A serine at the start of a helix is the landmark of this site, in the motif where carrier domains usually attach their phosphopantetheine arm. The target is a carrier domain-containing protein, possibly just one domain of it, and the binder is a helical miniprotein of 91 residues.

Target: MSEQPTRHQLSDWLREFIGVHLDVPAEEVALDLPLGSLGVDSATTLVLAADLTALLRREIRPAEIFEHPSIEKLAAHLTSPVTQEAAA

Starting binder: SKDMEEIYSLIDDIFDLVEQILEKIKEKGDPKLDKLYEDVKFAKKDFRNEVDDFFEENDEGNVSEDIAEEEVKKLKRRKKAIKKLLEKLEN

The predicted pose of the binder on its target:
């Protein structure tokens, strides 16, 4: 029983988050563009970090988001075995 | 213009909300929030720099009606995000 989302589930979650922020449908949110290019500002990044912390049950810092700055890169990073085990 | 008046109002609102967040974190006294406190201070400094840059562009005559309208939209999104963060601290 997985308590963590899959990469696909997290990508969908991130698209929904950003779509709500931008007032566009999630399917219109590009997976490969930098979050800043999509219009995600530093304040929204703080909310994202807090929501990811709650979702993943481990601390997600804004710096971690900045280092993996597209939905596909961030989802891959946050669901990688190394990242998940390091947080434990 | 109407957009510029709204821009001034939104900037004031955002700084006021950021100060409320910083005060709420201090009131809680929870060490788990120390890193959030620093992150909020960084975001405040980042926003102040953006505000300064915007007014420099405006003083140079580089803020068209379209740019002002887009700035209103960006500030509204930022204010919405800041309100969400404050709501999380009130729970």
């Amino acid at each position: 029983m997985s308590e963590q989302p899959t990469r696909h589930q997290l990508s969908d979650w991130l698209r929904e988050f950003i779509g709500v922020h931008l007032d566009v449908p999630a399917e219109e949110v590009a997976l490969d563009l930098p979050l800043g290019s999509l219009g995600v500002d530093s304040a929204t990044t703080l909310v994202l970090a807090a929501d990811l912390t709650a979702l993943l049950r481990r601390e997600i810092r804004p710096a971690e988001i900045f280092e993996h700055p597209s939905i596909e890169k961030l989802a891959a990073h946050l669901t990688s075995p190394v990242t998940q085990e390091a947080a434990a | 213009s109407k957009d510029m008046e709204e821009i001034y109002s939104l900037i004031d609102d955002i700084f006021d909300l950021v100060e409320q967040i910083l005060e709420k974190i201090k009131e809680k006294g929870d060490p788990k929030l120390d890193k959030l406190y620093e992150d909020v201070k960084f975001a405040k400094k980042d926003f102040r720099n953006e505000v300064d840059d915007f007014f420099e562009e405006n003083d140079e005559g580089n803020v068209s009606e379209d740019i002002a309208e887009e700035e209103v939209k960006k500030l509204k999104r930022r204010k919405k995000a800041i309100k969400k963060l404050l709501e999380k601290l009130e729970n």

The binder lays its second and third helices against the region around that serine, Ser42. Every structure and change in binding described here is computed, and none is measured. Each mutant is compared with the parent, the best design up to that point. Edited residues always belong to the binder.

## Mutant 1: positions 81 and 85

Valine goes in place of Ala81 and methionine in place of Leu85, both on the third helix. The alanine sits against target Ala43 and Thr44, and the leucine against target Leu46. The modelled interaction gets much weaker, and no reliable binding arrangement emerges. Branched valine may crowd a snug spot, though methionine could share the blame.

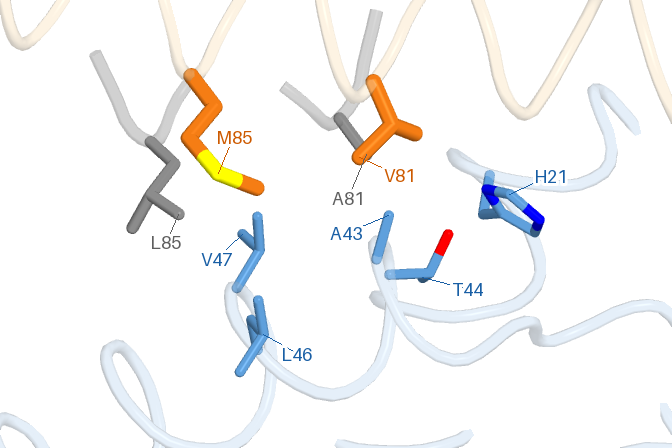
Valine at 81 and methionine at 85 near target Ala43, Thr44 and Leu46, with old side chains gray, new ones orange and target residues blue. The close-ups each come from a single predicted structure, whose polar contacts are dashed; the discussion ignores those that don't recur across predictions.

## Mutant 2: positions 39 and 78

Here we have isoleucine in place of Asp39 and leucine in place of Arg78. The aspartate, on the second helix, forms a salt bridge with target Arg61 and touches Leu46 and Pro62. The arginine lies against target Asp41 and hydrogen-bonds to Ser42. The result is a large predicted loss, with the binder's placement uncertain. Neither hydrocarbon side chain can make those polar bonds, a plausible cause.

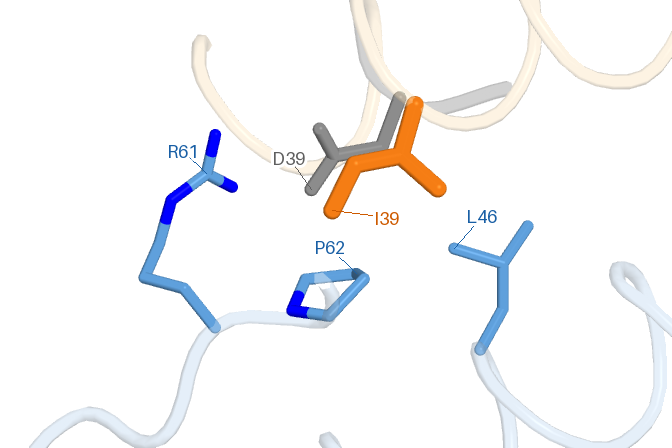
Isoleucine at 39, laid onto the parent's pose, near target Leu46, Arg61 and Pro62.

## Mutant 3: positions 46 and 88

This mutant carries leucine in place of Asp46, which hydrogen-bonds to target Ser42, and histidine in place of Lys88, which touches target Ala50 and pairs with Asp51. The combination is predicted to be strongly deleterious, leaving no dependable model of the complex. Leucine cannot accept a hydrogen bond, and histidine is short and mostly uncharged, so either could be responsible.

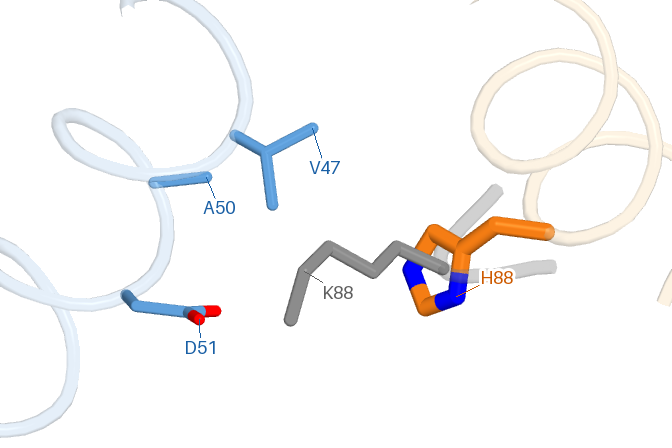
Histidine at 88 near target Val47, Ala50 and Asp51.

## Mutant 4: position 77

The only edit is glutamine in place of Arg77, a third-helix residue resting on target His21 and Leu22. It underperforms in silico. Glutamine merely grazes those residues and target Gly39, and binder Asp46 loses its hydrogen bond to Ser42. Arginine's reach may help keep the binder seated.

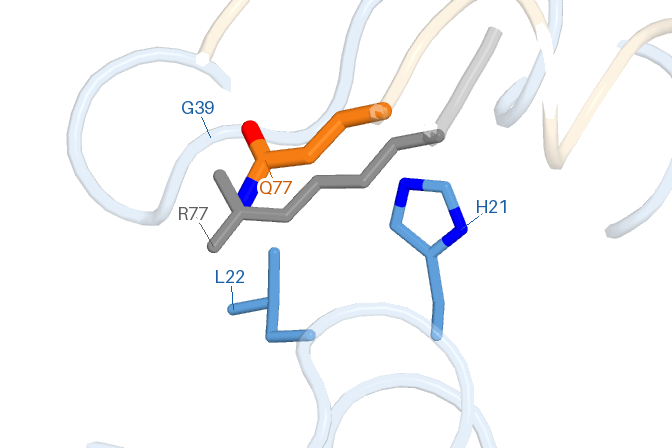
Glutamine at 77 near target His21, Leu22 and Gly39.

## Mutant 5: position 39

Valine in place of Asp39 changes only the residue that pairs with target Arg61 beside Leu46 and Pro62. This is predicted to be very harmful, and the binder finds no convincing position. Despite its hydrophobic neighbours, this spot appears to need the carboxylate, which could also account for mutant 2.

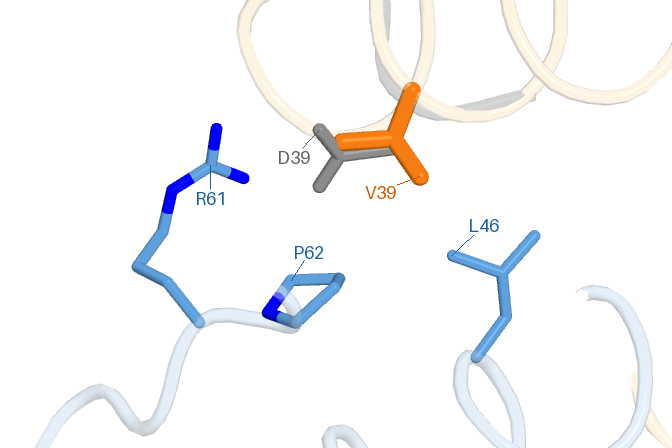
Valine at 39, laid onto the parent's pose, near target Leu46, Arg61 and Pro62.

## Mutant 6: positions 74 and 84

Two third-helix lysines change, with glutamate in place of Lys74, which just brushes target Asp41, and arginine in place of Lys84, which lies across target Val47. The modelled interaction weakens sharply, and its geometry becomes unreliable. Glutamate might repel Asp41, or arginine's broad tip might fit poorly; the two effects cannot be separated.

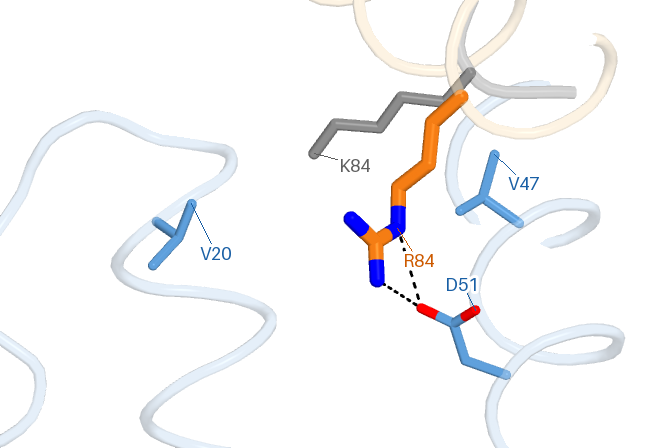
Arginine at 84 near target Val20, Val47 and Asp51.

## Mutant 7: positions 46 and 74

Asparagine goes in place of Asp46, the hydrogen-bond partner of target Ser42, and alanine in place of Lys74, at the fringe of target Asp41. A predicted loss follows. Alanine still skims Asp41, but asparagine holds no consistent contact. A neutral amide may be a poorer partner for the serine hydroxyl, although the missing lysine charge could also matter.

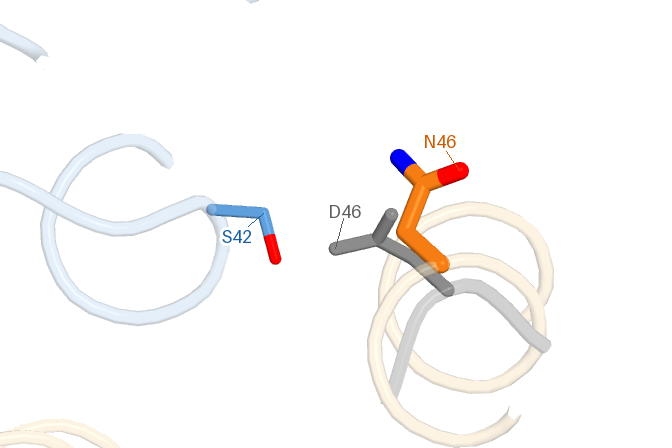
Asparagine at 46 near target Ser42.

## Mutant 8: position 35

Aspartate in place of Lys35 reverses a charge on the second helix. The lysine forms a salt bridge with target Glu59 but also lies against the like-charged Arg61. The modelled interaction gets stronger, and this mutant becomes the parent. Aspartate pairs with Arg61, now with Glu59 as its like-charged neighbour, while binder Asp39 loses touch with target Leu46. Of the two loop charges, the arginine seems the more valuable to satisfy.

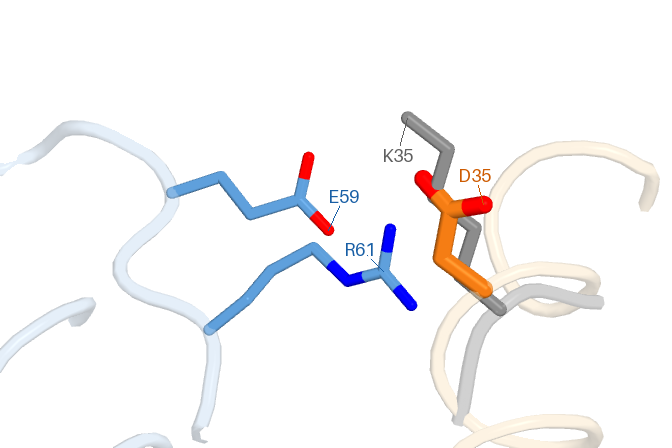
Aspartate at 35 near target Glu59 and Arg61.

## Mutant 9: positions 61 and 82

Next come glutamate in place of Gly61, in a binder loop with no persistent target contact, and methionine in place of Ile82, which touches target Ala43 from the third helix. The pair is predicted to be beneficial, and both are carried forward. Glutamate stays clear of the target and methionine meets the same alanine, so the contacts do not explain the gain.

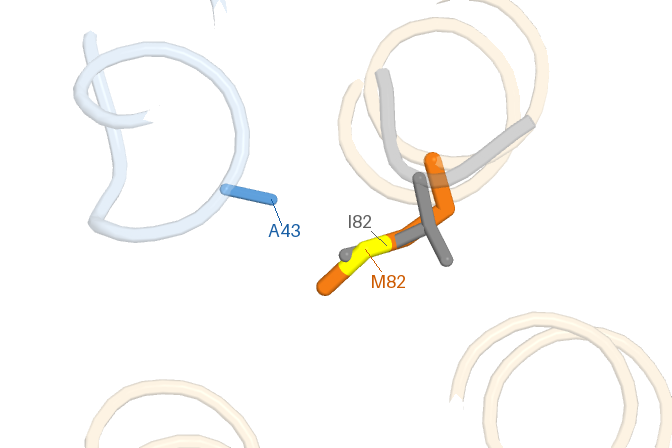
Methionine at 82 near target Ala43.

## Mutant 10: positions 78 and 81

This mutant has methionine in place of Arg78 and leucine in place of Ala81. In the current parent, the arginine forms a salt bridge with target Asp41, hydrogen-bonds to Ser42 and touches Ala43, while the alanine meets target Ala43 and Thr44. The predicted loss is large, and no trustworthy arrangement remains. Lost polar bonds at 78 and crowding at 81 are both plausible causes.

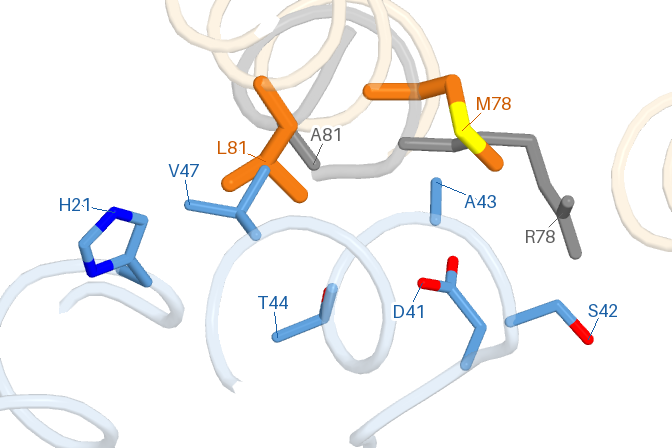
Methionine at 78 and leucine at 81 near target Asp41, Ser42, Ala43 and Thr44.

## Mutant 11: position 81

Asparagine in place of Ala81 alters just the small residue facing target Ala43 and Thr44. It underperforms badly in silico. Yet asparagine keeps those contacts, reaches target Val47 and hydrogen-bonds to His21 and Thr44. The added bonds may not repay the cost of burying a larger, polar group. With valine and leucine also appearing in predicted losses, size is the likely common thread.

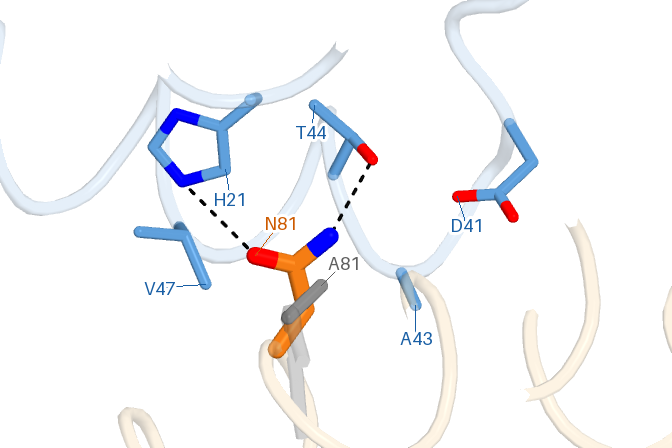
Asparagine at 81 near target His21, Ala43, Thr44 and Val47.

## Mutant 12: positions 42 and 82

The edits are tryptophan in place of Phe42, a second-helix residue with no lasting target contact, and tyrosine in place of Met82, which touches target Ala43. The mutant outperforms the parent in silico and succeeds it. Tryptophan reaches target Ser42, Pro62 and Phe66, tyrosine stays against Ala43, and binder Asp35 now also touches target Glu59. The larger indole probably covers a hydrophobic patch that phenylalanine misses, though tyrosine may contribute too.

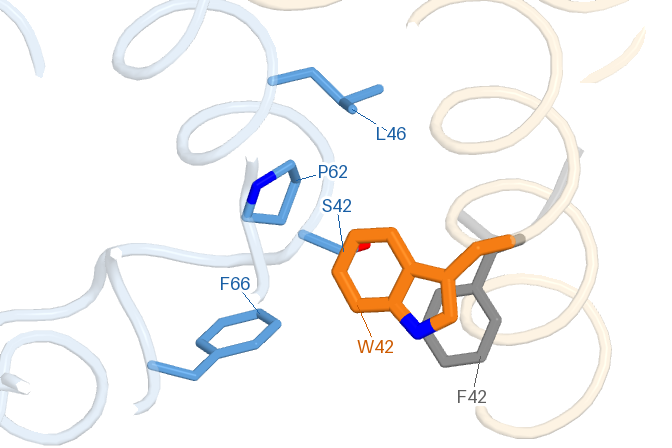
Tryptophan at 42 near target Ser42, Leu46, Pro62 and Phe66.

## Mutant 13: positions 77 and 85

Asparagine stands in place of Arg77, now resting on target His21, and lysine in place of Leu85, which meets target Leu46. Together they are predicted to be highly deleterious. Asparagine only skims His21 and Leu22, and lysine leaves Leu46 for a faint contact with target Ala50. Lost reach and lost hydrophobic packing probably both count.

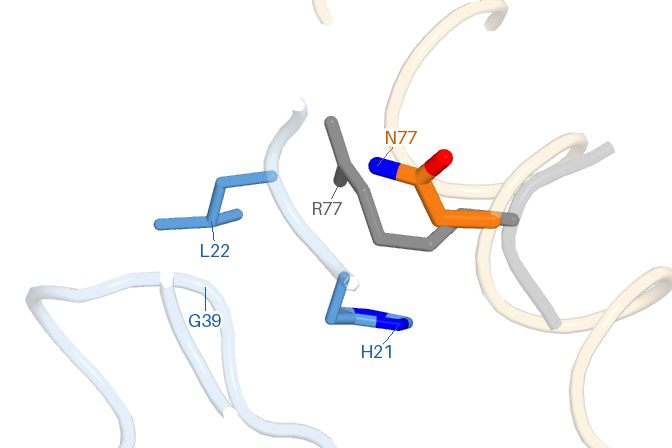
Asparagine at 77 near target His21, Leu22 and Gly39.

## Mutant 14: position 85

Glutamine in place of Leu85 puts an amide where hydrocarbon meets target Leu46. The modelled interaction gets weaker. Glutamine makes only glancing contact with target Leu46, Val47 and Ala50, a nonpolar surface that presumably suits leucine better.

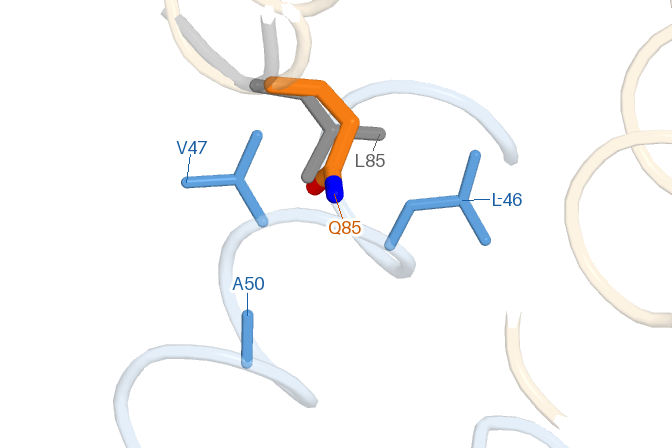
Glutamine at 85 near target Leu46, Val47 and Ala50.

## Mutant 15: position 43

Isoleucine goes in place of the binder's Ala43, which faces target Leu46 from the second helix. This brings a large predicted loss, and the complex cannot be modelled with confidence. There is probably room for a methyl group here and little more.

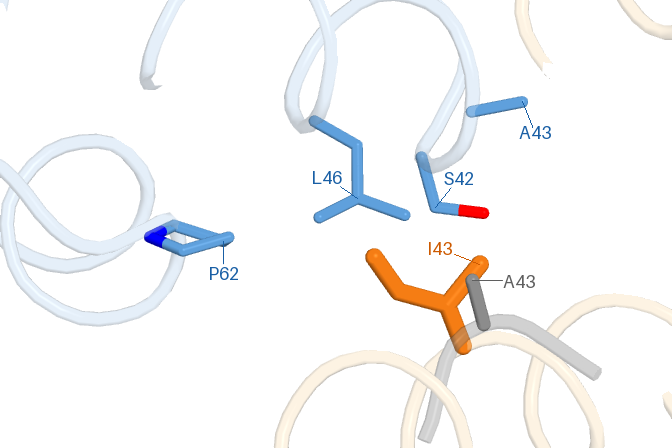
Isoleucine at binder position 43 near target Ser42, Ala43, Leu46 and Pro62.

## Mutant 16: positions 77 and 82

Here isoleucine is in place of Arg77, which touches target His21, and glycine in place of Tyr82, which covers target Ala43. The combination is predicted to be harmful. Isoleucine settles on target Leu22 instead, and glycine loses contact, although binder Leu85 gains target Val47. Leaving His21 and Ala43 less covered may explain it, and glycine could also loosen the helix.

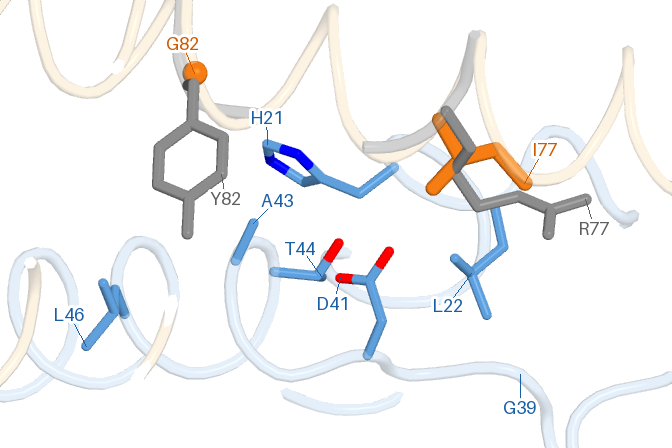
Isoleucine at 77 and glycine at 82 near target His21, Leu22 and Ala43.

## Mutant 17: positions 42 and 46

Glutamate goes in place of both Trp42 and Asp46. The tryptophan lies against target Ser42, Pro62 and Phe66, and the aspartate touches and hydrogen-bonds to that serine. The mutant underperforms in silico. Glu42 keeps no regular contact, and Glu46 only brushes the serine. The hydrophobic patch loses its cover, and the longer acid at 46 may be misplaced for the hydrogen bond.

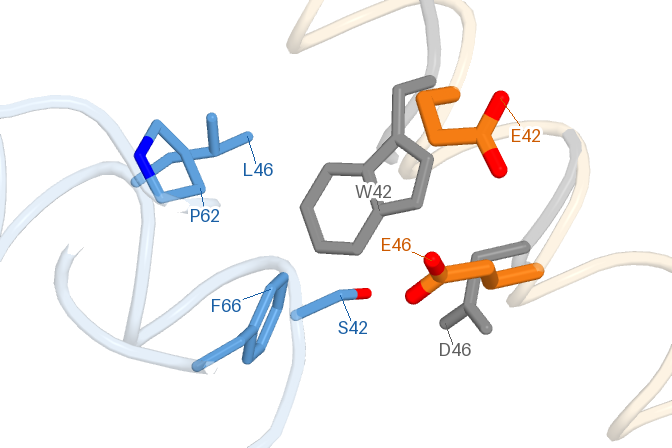
Glutamates at 42 and 46 near target Ser42, Leu46, Pro62 and Phe66.

## Mutant 18: positions 35 and 82

Tryptophan is in place of Asp35, which touches target Glu59 and pairs with Arg61, and methionine returns in place of Tyr82, against target Ala43. The outcome is a predicted loss. Both newcomers keep the same neighbours, while binder Trp42 gains target Leu46 and binder Arg78 gains target Ala43. The extra packing apparently cannot make up for losing the salt bridge, the tyrosine or both.

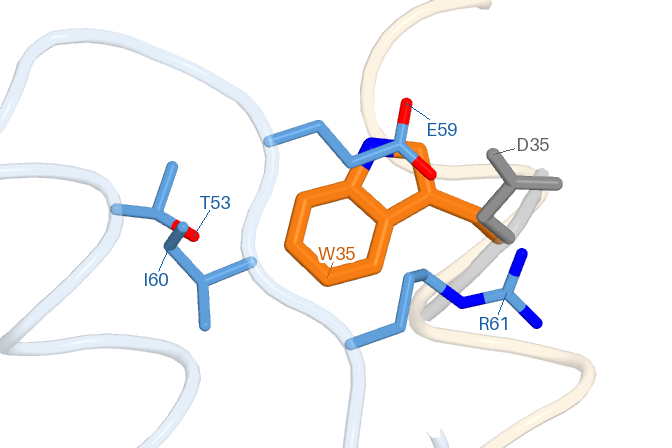
Tryptophan at 35 near target Glu59, Ile60 and Arg61.

## Mutant 19: positions 39 and 85

Tyrosine goes in place of Asp39, which pairs with target Arg61 and touches Pro62, and glutamine in place of Leu85, against target Leu46. The modelled interaction gets far weaker. Tyrosine hydrogen-bonds to the backbone of target Ser42 and contacts that residue, Leu46, Pro62 and Phe66, while glutamine stays on Leu46. However, the salt bridge from 39 is gone, and binder Asp35, Trp42 and Ala43 lose target Glu59, Pro62 and Leu46, respectively. Glutamine alone gives a smaller predicted loss, so tyrosine probably adds to it by dropping the charge and displacing its neighbours.

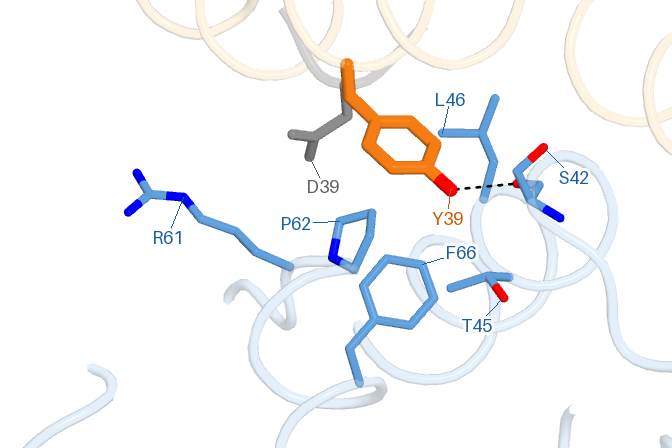
Tyrosine at 39 near target Ser42, Leu46, Arg61, Pro62 and Phe66.

## The design and its target

The best design overall is mutant 12, with a confidently modelled interface and a large predicted gain over the start. It carries aspartate in place of Lys35, tryptophan in place of Phe42, glutamate in place of Gly61 and tyrosine in place of Ile82.

Final binder: SKDMEEIYSLIDDIFDLVEQILEKIKEKGDPKLDDLYEDVKWAKKDFRNEVDDFFEENDEENVSEDIAEEEVKKLKRRKKAYKKLLEKLEN

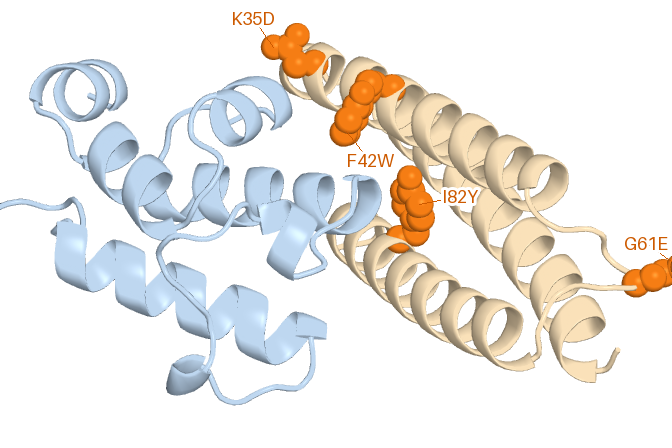
The whole final complex, with the target pale blue, the binder pale orange and side chains that differ from the start as orange spheres.

On the binder's second helix, the predictions favor aspartates at 35 and 39 to pair with target Arg61, and another at 46 to hydrogen-bond to target Ser42. They also favor tryptophan at 42, over target Pro62 and Phe66, though it arrives only alongside tyrosine at 82.

On the third helix, they favor arginine at 77 against target His21, arginine at 78 for target Asp41 and Ser42, tyrosine at 82 over target Ala43, and leucine at 85 on target Leu46. Lysines at 84 and 88 meet target Val47 and Asp51, but the evidence for them, as for 46, 78 and 82, comes only from paired edits.

Binder positions 43 and 81 appear to need side chains as small as alanine. The predictions argue against bulk at either, against polar residues at 85, against shortening Arg77, and against trading the charged contacts for hydrophobic ones, even when the replacement touches more of the target.